# Substitutions in a minibinder against a Pseudomonas DUF3077 domain-containing protein

Target sequence: MDKPVPAPPASELQFFTTTPDLSFEDALAHASSVLRCAAVAAQMAGDRLEGTSRTLVLSVMHLVDMASVMVDRSLECMQPS

Starting binder sequence: MKSIIEQIKELISPLADLLSEIAKANEDSPDGEEVLAEISVAKPKLYEVEPLLSIVIAIEREAKN

Structure prediction before any mutation:
């Protein structure tokens, strides 16, 4: 019992054949990353604008960034159980 | 009731449309080509997210059953 071999039991309890769990985490993590990239691109567009157009594009950037945060929180809620 | 993920997915198209309208509104501005270039990066990334969220939604619905 003294070998700190990682507990394959935890992995085996997940039933590695359950593709939905792996796809679920991968999809959320990827979505969060892509949303952040979209927010950066929107910010760069907004930084080149003035007036109302700037305000609207930066608002889009903020909404996309919030969406990425919400995706991250959803991922956290689903993993620790 | 709609999950948070479904709500985010429903916002993608309106946000992408808004970016397109802003690019059109500024196409003749001094920086119009650069604005279009940046928006042309942002829009495909927003649309790339949709199928990812659809996978999550499908899994959520399976878990309900």
């Amino acid at each position: 019992m003294d070998k700190p071999v990682p507990a394959p039991p935890a992995s085996e309890l997940q039933f590695f054949t359950t593709t939905p769990d792996l796809s679920f985490e991968d999809a959320l993590a990827h979505a969060s990353s892509v949303l952040r990239c979209a927010a950066v691109a929107a910010q760069m567009a907004g930084d080149r604008l003035e007036g109302t157009s700037r305000t609207l594009v930066l608002s889009v950037m903020h909404l996309v960034d919030m969406a990425s945060v919400m995706v991250d929180r959803s991922l956290e809620c689903m993993q620790p159980s | 009731m709609k999950s948070i993920i479904e709500q985010i997915k429903e916002l993608i198209s309106p946000l992408a449309d808004l970016l397109s309208e802003i690019a059109k509104a500024n196409e003749d501005s001094p920086d119009g080509e650069e604005v279009l270039a940046e928006i042309s990066v942002a829009k495909p990334k927003l649309y790339e997210v949709e199928p990812l969220l659809s996978i999550v939604i499908a899994i959520e619905r399976e878990a309900k059953n």

All structures and binding outcomes here were computed, and none was measured experimentally.

## The hydrophobic face and the edge at target Arg48

Trial 1 put glutamine in place of binder Ile8 and phenylalanine in place of Leu46. With the starting design as the baseline, predicted affinity fell sharply. Ile8 had rested on target Ala67, and Leu46 on target Ala38 and Val64, but the variant could not be placed reliably. Either added polarity or added bulk may have disturbed this nonpolar packing.

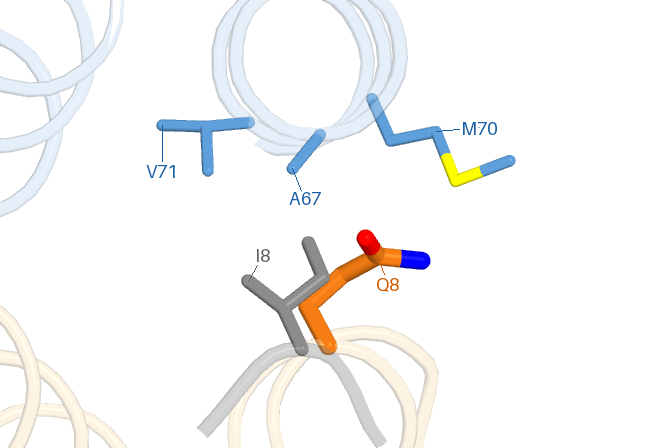
Glutamine in place of Ile8, overlaid on the earlier pose near target Ala67, Met70 and Val71 (old side chain gray, new orange, target residues blue). Throughout, dashed lines are the polar contacts of just the one model drawn; the text counts only contacts that most of the models share.

In trial 2, the variant with threonine in place of Glu34 and methionine in place of Ala42 was a far worse predicted binder than the incumbent, the best design so far. Glu34 had lain against target Arg48, while binder Ala42 had grazed target Ala38, Ala41 and Ala42. No dependable pose emerged, perhaps because methionine crowded that alanine patch.

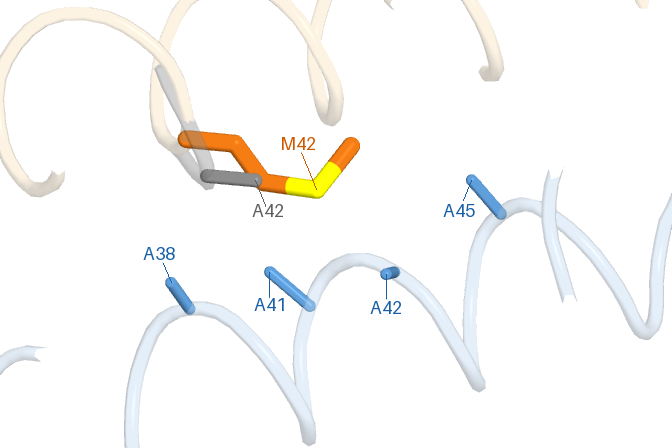
Methionine in place of binder Ala42, with target Ala38, Ala41, Ala42 and Ala45.

Trial 3 introduced leucine in place of Ile5, aspartate in place of Glu38, alanine in place of Val49 and serine in place of Ala58. Together they increased predicted affinity and were carried forward. Leu5 reached target Leu28 and Val71 as well as Ser74. Asp38 stayed against target Met44 and Ala45, adding a hydrogen bond to the Ala45 backbone and a salt bridge with Arg48. Ala49 retained only target Leu35, and position 58 made no lasting contact. Binder Ala42 and Leu53 now met target Ala38 and Ala31, suggesting closer seating of the second helix, although no substitution could be credited alone.

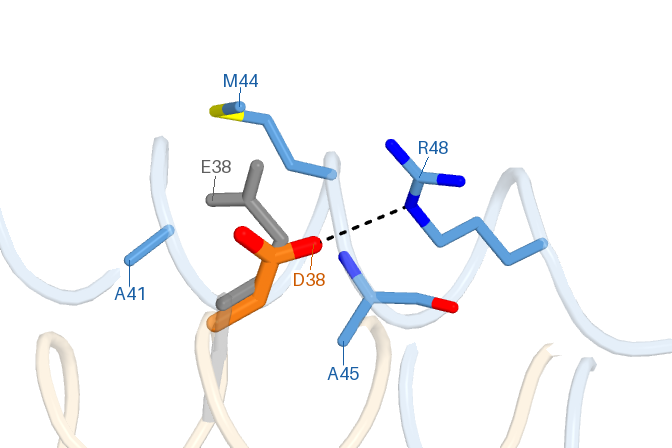
Aspartate in place of Glu38, with target Met44, Ala45 and Arg48.

Trial 4, with glutamine in place of Asp38 and lysine in place of Glu62, left the modelled complex about as stable, and the incumbent stayed. Gln38 still lay against target Met44 and Ala45 but lacked the hydrogen bond and salt bridge, which therefore seemed dispensable. Neither residue at position 62 engaged the target steadily.

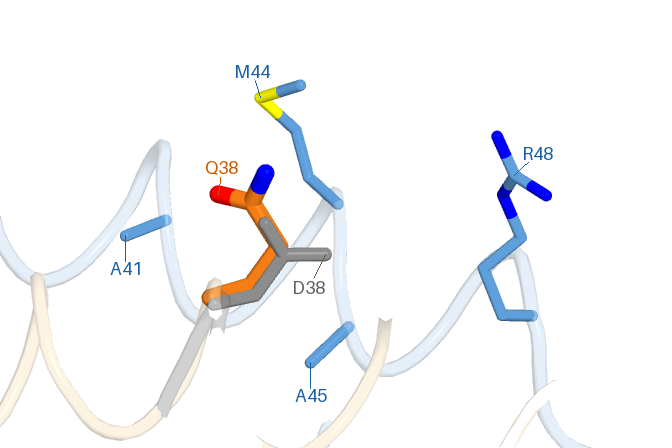
Glutamine in place of Asp38, with target Met44, Ala45 and Arg48.

## The second helix near target His30 and Ala31

In trial 5, isoleucine in place of Lys43 and aspartate in place of Leu52 were predicted to enhance affinity over the incumbent, and both were kept. Asp52 preserved the leucine's contacts with target Ala27, His30 and Ala31 and added hydrogen bonds to His30 and the Ala31 backbone, while binder Glu48 lost its bond to His30. A short polar side chain plausibly suited the histidine, although Ile43, with no steady target contact, may have contributed indirectly.

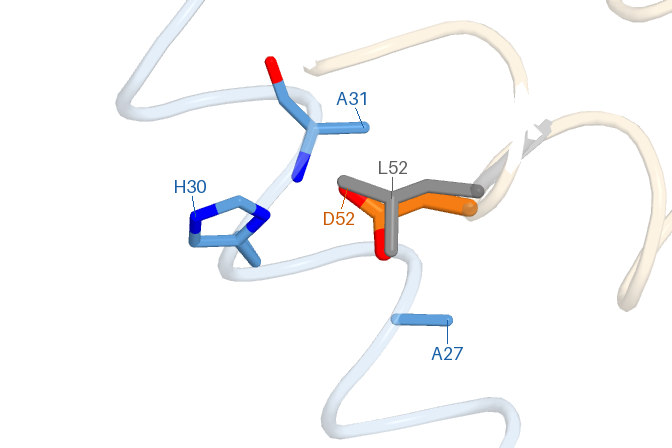
Aspartate in place of Leu52, with target Ala27, His30 and Ala31.

Trial 6 placed valine at Ala49 and leucine at Ile59, which lowered predicted affinity from the incumbent's baseline. Val49 added target Val34 to the alanine's contacts with Ala31 and Leu35, and position 59 stayed on target Phe24. Binder Ala42, however, lost target Ala38, so the larger valine may have propped the helix away.

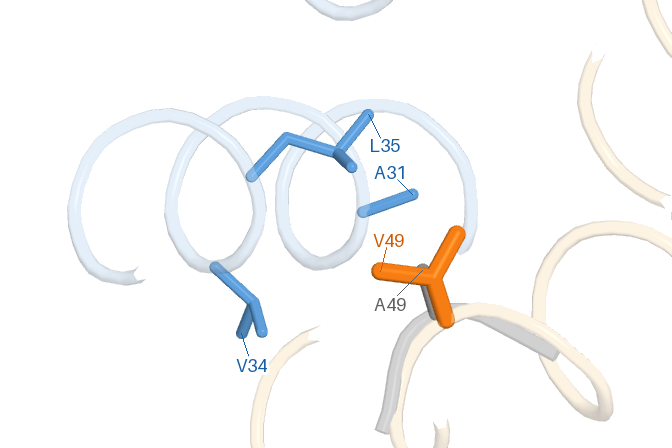
Valine in place of Ala49, with target Ala31, Val34 and Leu35.

The trial 7 variant, with valine in place of Asp38 and phenylalanine in place of Ala49, was a much worse predicted binder, with no trustworthy pose. Valine could not reproduce the aspartate's polar bonds, but glutamine had managed without them. Crowding by the aromatic ring at target Ala31 and Leu35 was thus a plausible cause.

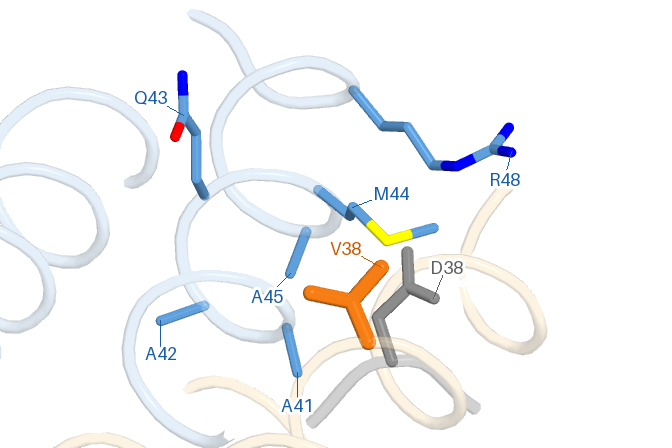
Valine in place of Asp38, overlaid on the earlier pose near target Met44, Ala45 and Arg48.

## The middle of the two helices

Within the binder, valine in place of Leu15 and serine in place of Ala42 greatly decreased predicted affinity in trial 8. Leu15 had touched target Val60, and Ala42 target Ala38 and Ala41; the variant's position was unresolved. Valine is shorter than leucine and less suited to helices, while serine may have brought an unpaired hydroxyl to a nonpolar patch.

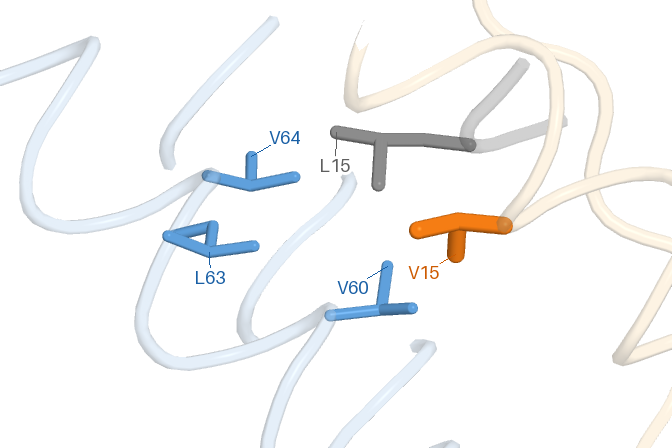
Valine in place of Leu15, overlaid on the earlier pose near target Val60, Leu63 and Val64.

Trial 9, with serine in place of Lys45 and alanine in place of Leu46, strongly destabilized the modelled complex. Lys45 had stretched across target Val34, Cys37 and Ala38, and Leu46 had bridged target Ala38 and Val64. The shortened pair yielded no reliable arrangement, possibly because too much nonpolar surface was removed.

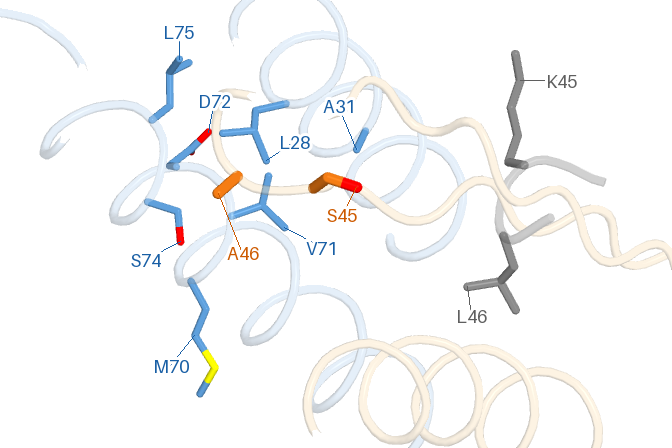
Serine and alanine in place of Lys45 and Leu46, overlaid on the earlier pose, with target residues including Leu28, Ala31 and Val71.

In trial 10, threonine in place of Val35 and tryptophan in place of Lys45 were predicted to reduce affinity greatly, leaving the binding geometry uncertain. Threonine added polarity where valine had met target Arg48 and Leu49. Tryptophan may also have been too bulky for the lysine's path across target Val34, Cys37 and Ala38.

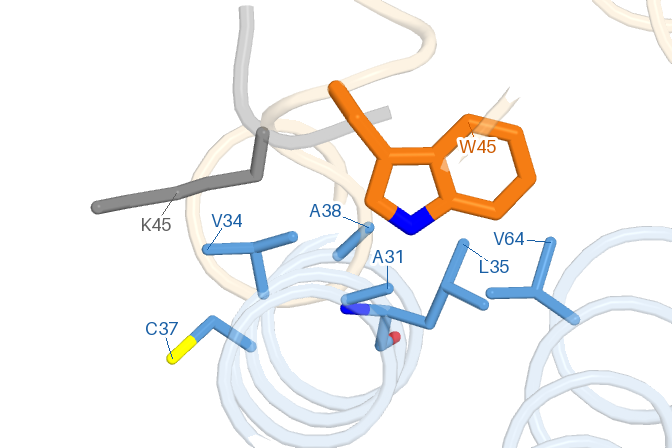
Tryptophan in place of Lys45, overlaid on the earlier pose near target Val34, Cys37 and Ala38.

Trial 11 combined leucine in place of Ile8, valine in place of Leu18, leucine in place of Glu48 and tyrosine in place of Ala49. Predicted affinity dropped far below baseline, and no credible pose remained. Ile8 had contacted target Ala67 and Met70, Leu18 had brushed Val60, and Glu48 had touched Val34. Tyrosine at the small alanine site echoed the phenylalanine of trial 7, though any of the four could have been responsible.

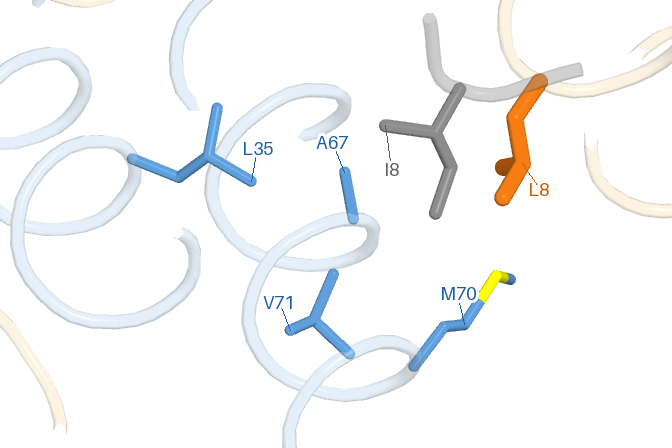
Leucine in place of Ile8, overlaid on the earlier pose near target Ala67, Met70 and Val71.

In trial 12, the variant with glutamine in place of Leu15 and glutamine in place of Asn65 was a better predicted binder and became the incumbent. Gln15 remained on target Val60, and position 65 made no steady contact. Binder Ile8, Leu11 and Ile12 gained target Val71, Leu63 and Leu35, respectively, while Asp38 lost its backbone hydrogen bond. The first helix may have settled differently, since the substituted residues' own contacts did not explain the gain.

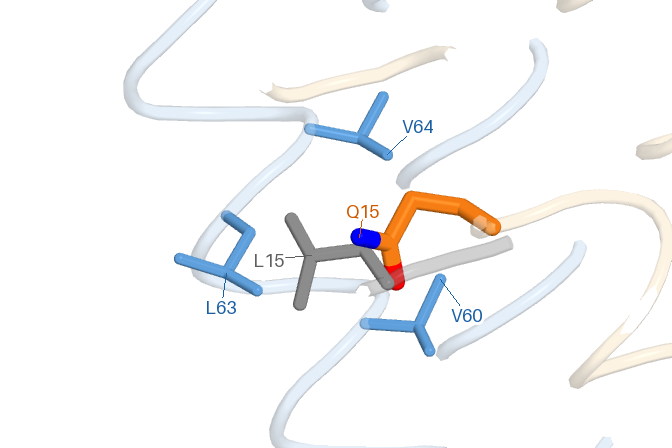
Glutamine in place of Leu15, with target Val60, Leu63 and Val64.

## The connecting loop and the surface at target Leu49

In trial 13, glycine in place of Asp31 and leucine in place of Val35 decreased predicted affinity steeply, with no convincing placement on the target. Asp31, in the binder's loop, had only skimmed target Arg48, whereas Val35 had nestled against Arg48 and Leu49. A looser loop or a poorer fit for leucine could explain this.

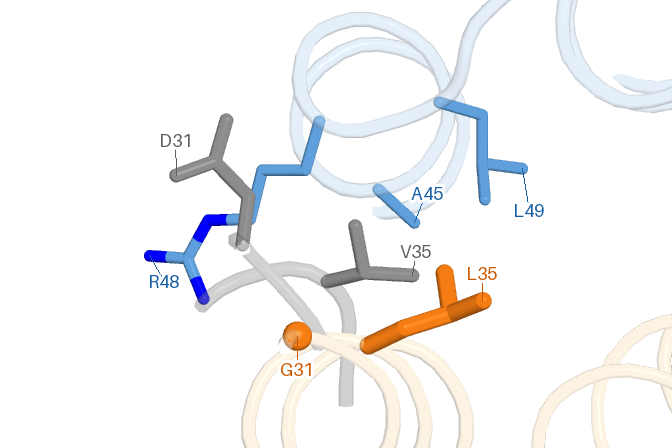
Leucine in place of Val35 and glycine in place of Asp31, with target Ala45, Arg48 and Leu49.

Trial 14, with tryptophan in place of Val35 and isoleucine in place of Ala42, severely destabilized the modelled complex, whose arrangement became uncertain. Both enlarged compact residues, one facing target Arg48 and Leu49 and the other target Ala38. Together with earlier variants, this suggested that both sites needed compact, nonpolar side chains.

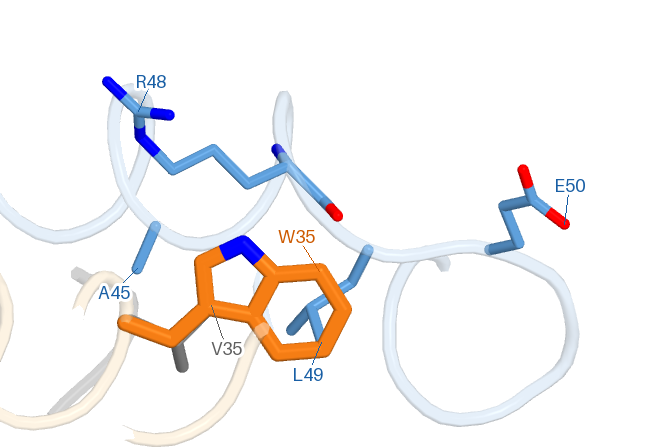
Tryptophan in place of Val35, overlaid on the earlier pose near target Ala45, Arg48 and Leu49.

## The stretch from target Phe24 to Ala38

In trial 15, alanine in place of Ser20 and alanine in place of Val56 were predicted to enhance affinity, and both were carried forward. Ala56 kept target Phe24 and Leu28 but lost Met78, and position 20 had no steady contact. Binder Gln15, Ala42 and Leu53 gained target Leu63, Ala41 and Ala31, while Ile12 lost Leu35. Closer approach at position 56, or alanine's preference for helices, may have helped.

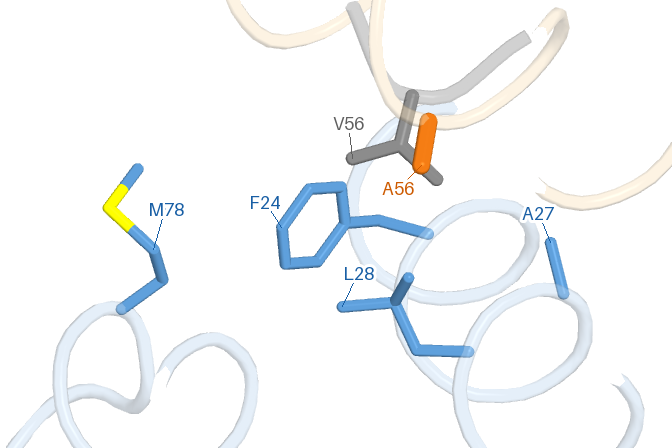
Alanine in place of Val56, with target Phe24, Leu28 and Met78.

Against this baseline, threonine in place of Gln15 and tyrosine in place of Asp52 lowered predicted affinity in trial 16. Thr15 only grazed target Val60 and Val64, where glutamine had rested on Val60 and Leu63. Tyr52 reached target Leu22 but lost the hydrogen bonds to His30 and Ala31. Either loss could have outweighed the added packing.

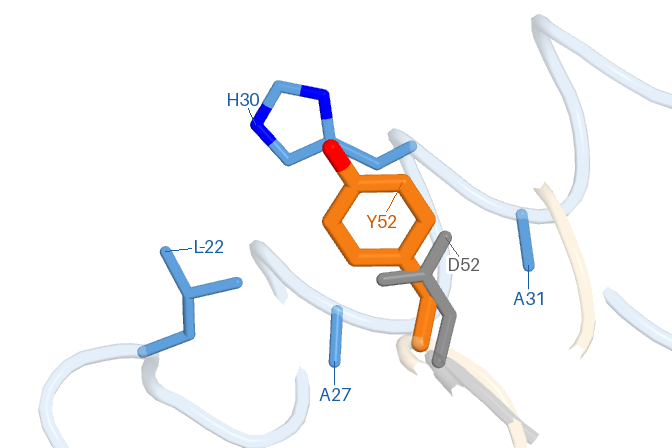
Tyrosine in place of Asp52, with target Leu22, Ala27, His30 and Ala31.

In trial 17, the variant with serine in place of Lys45 and lysine in place of Glu62 was about as good a predicted binder as the incumbent, which was retained. Ser45 lost target Val34 but kept Cys37 and Ala38, and position 62 again made no steady contact. This tolerance pointed to alanine in place of Leu46 as the likelier problem in trial 9, although the background had since changed.

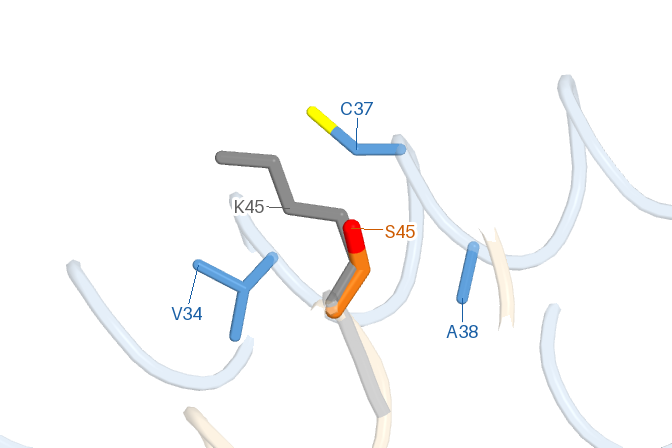
Serine in place of Lys45, with target Val34, Cys37 and Ala38.

## The whole interface

The best design came from trial 15 and included the substitutions of trials 3, 5 and 12. It had a confidently modelled interface and was predicted to bind far better than the start.

Final binder sequence: MKSILEQIKELISPQADLLAEIAKANEDSPDGEEVLADISVAIPKLYEAEPDLSIAISIEREAKQ

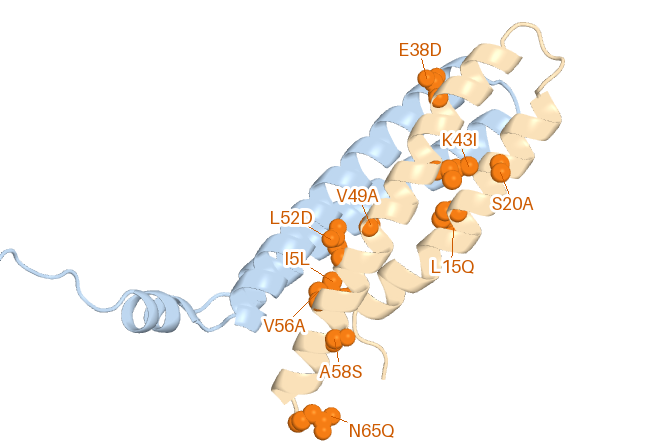
The final complex, with the target pale blue, the binder pale orange and side chains differing from the start as orange spheres.

The predictions favored two helices lying closely along a largely nonpolar target surface. Aliphatic binder residues carried much of the interface: Leu5 on target Phe24 and Leu28, Ile8 on Ala67, Leu19 and Ile22 around Val57, Val35 on Leu49, and Leu46 on Ala38 and Val64. Alanine was favored at binder positions 42, 49 and 56, and the longer glutamine or leucine over valine or threonine at 15. Polar contacts suited the edges, with binder Asn26 at target Ser53, Asp52 at His30 and Asp38 at Arg48, although glutamine also served at 38.

Because substitutions always came in groups, these preferences remained inferences. The predictions argued against aromatic residues at binder positions 35, 45, 46 and 49, against shrinking Leu46, and against replacing Ile8, Val35 or Ala42 with the residues tried here.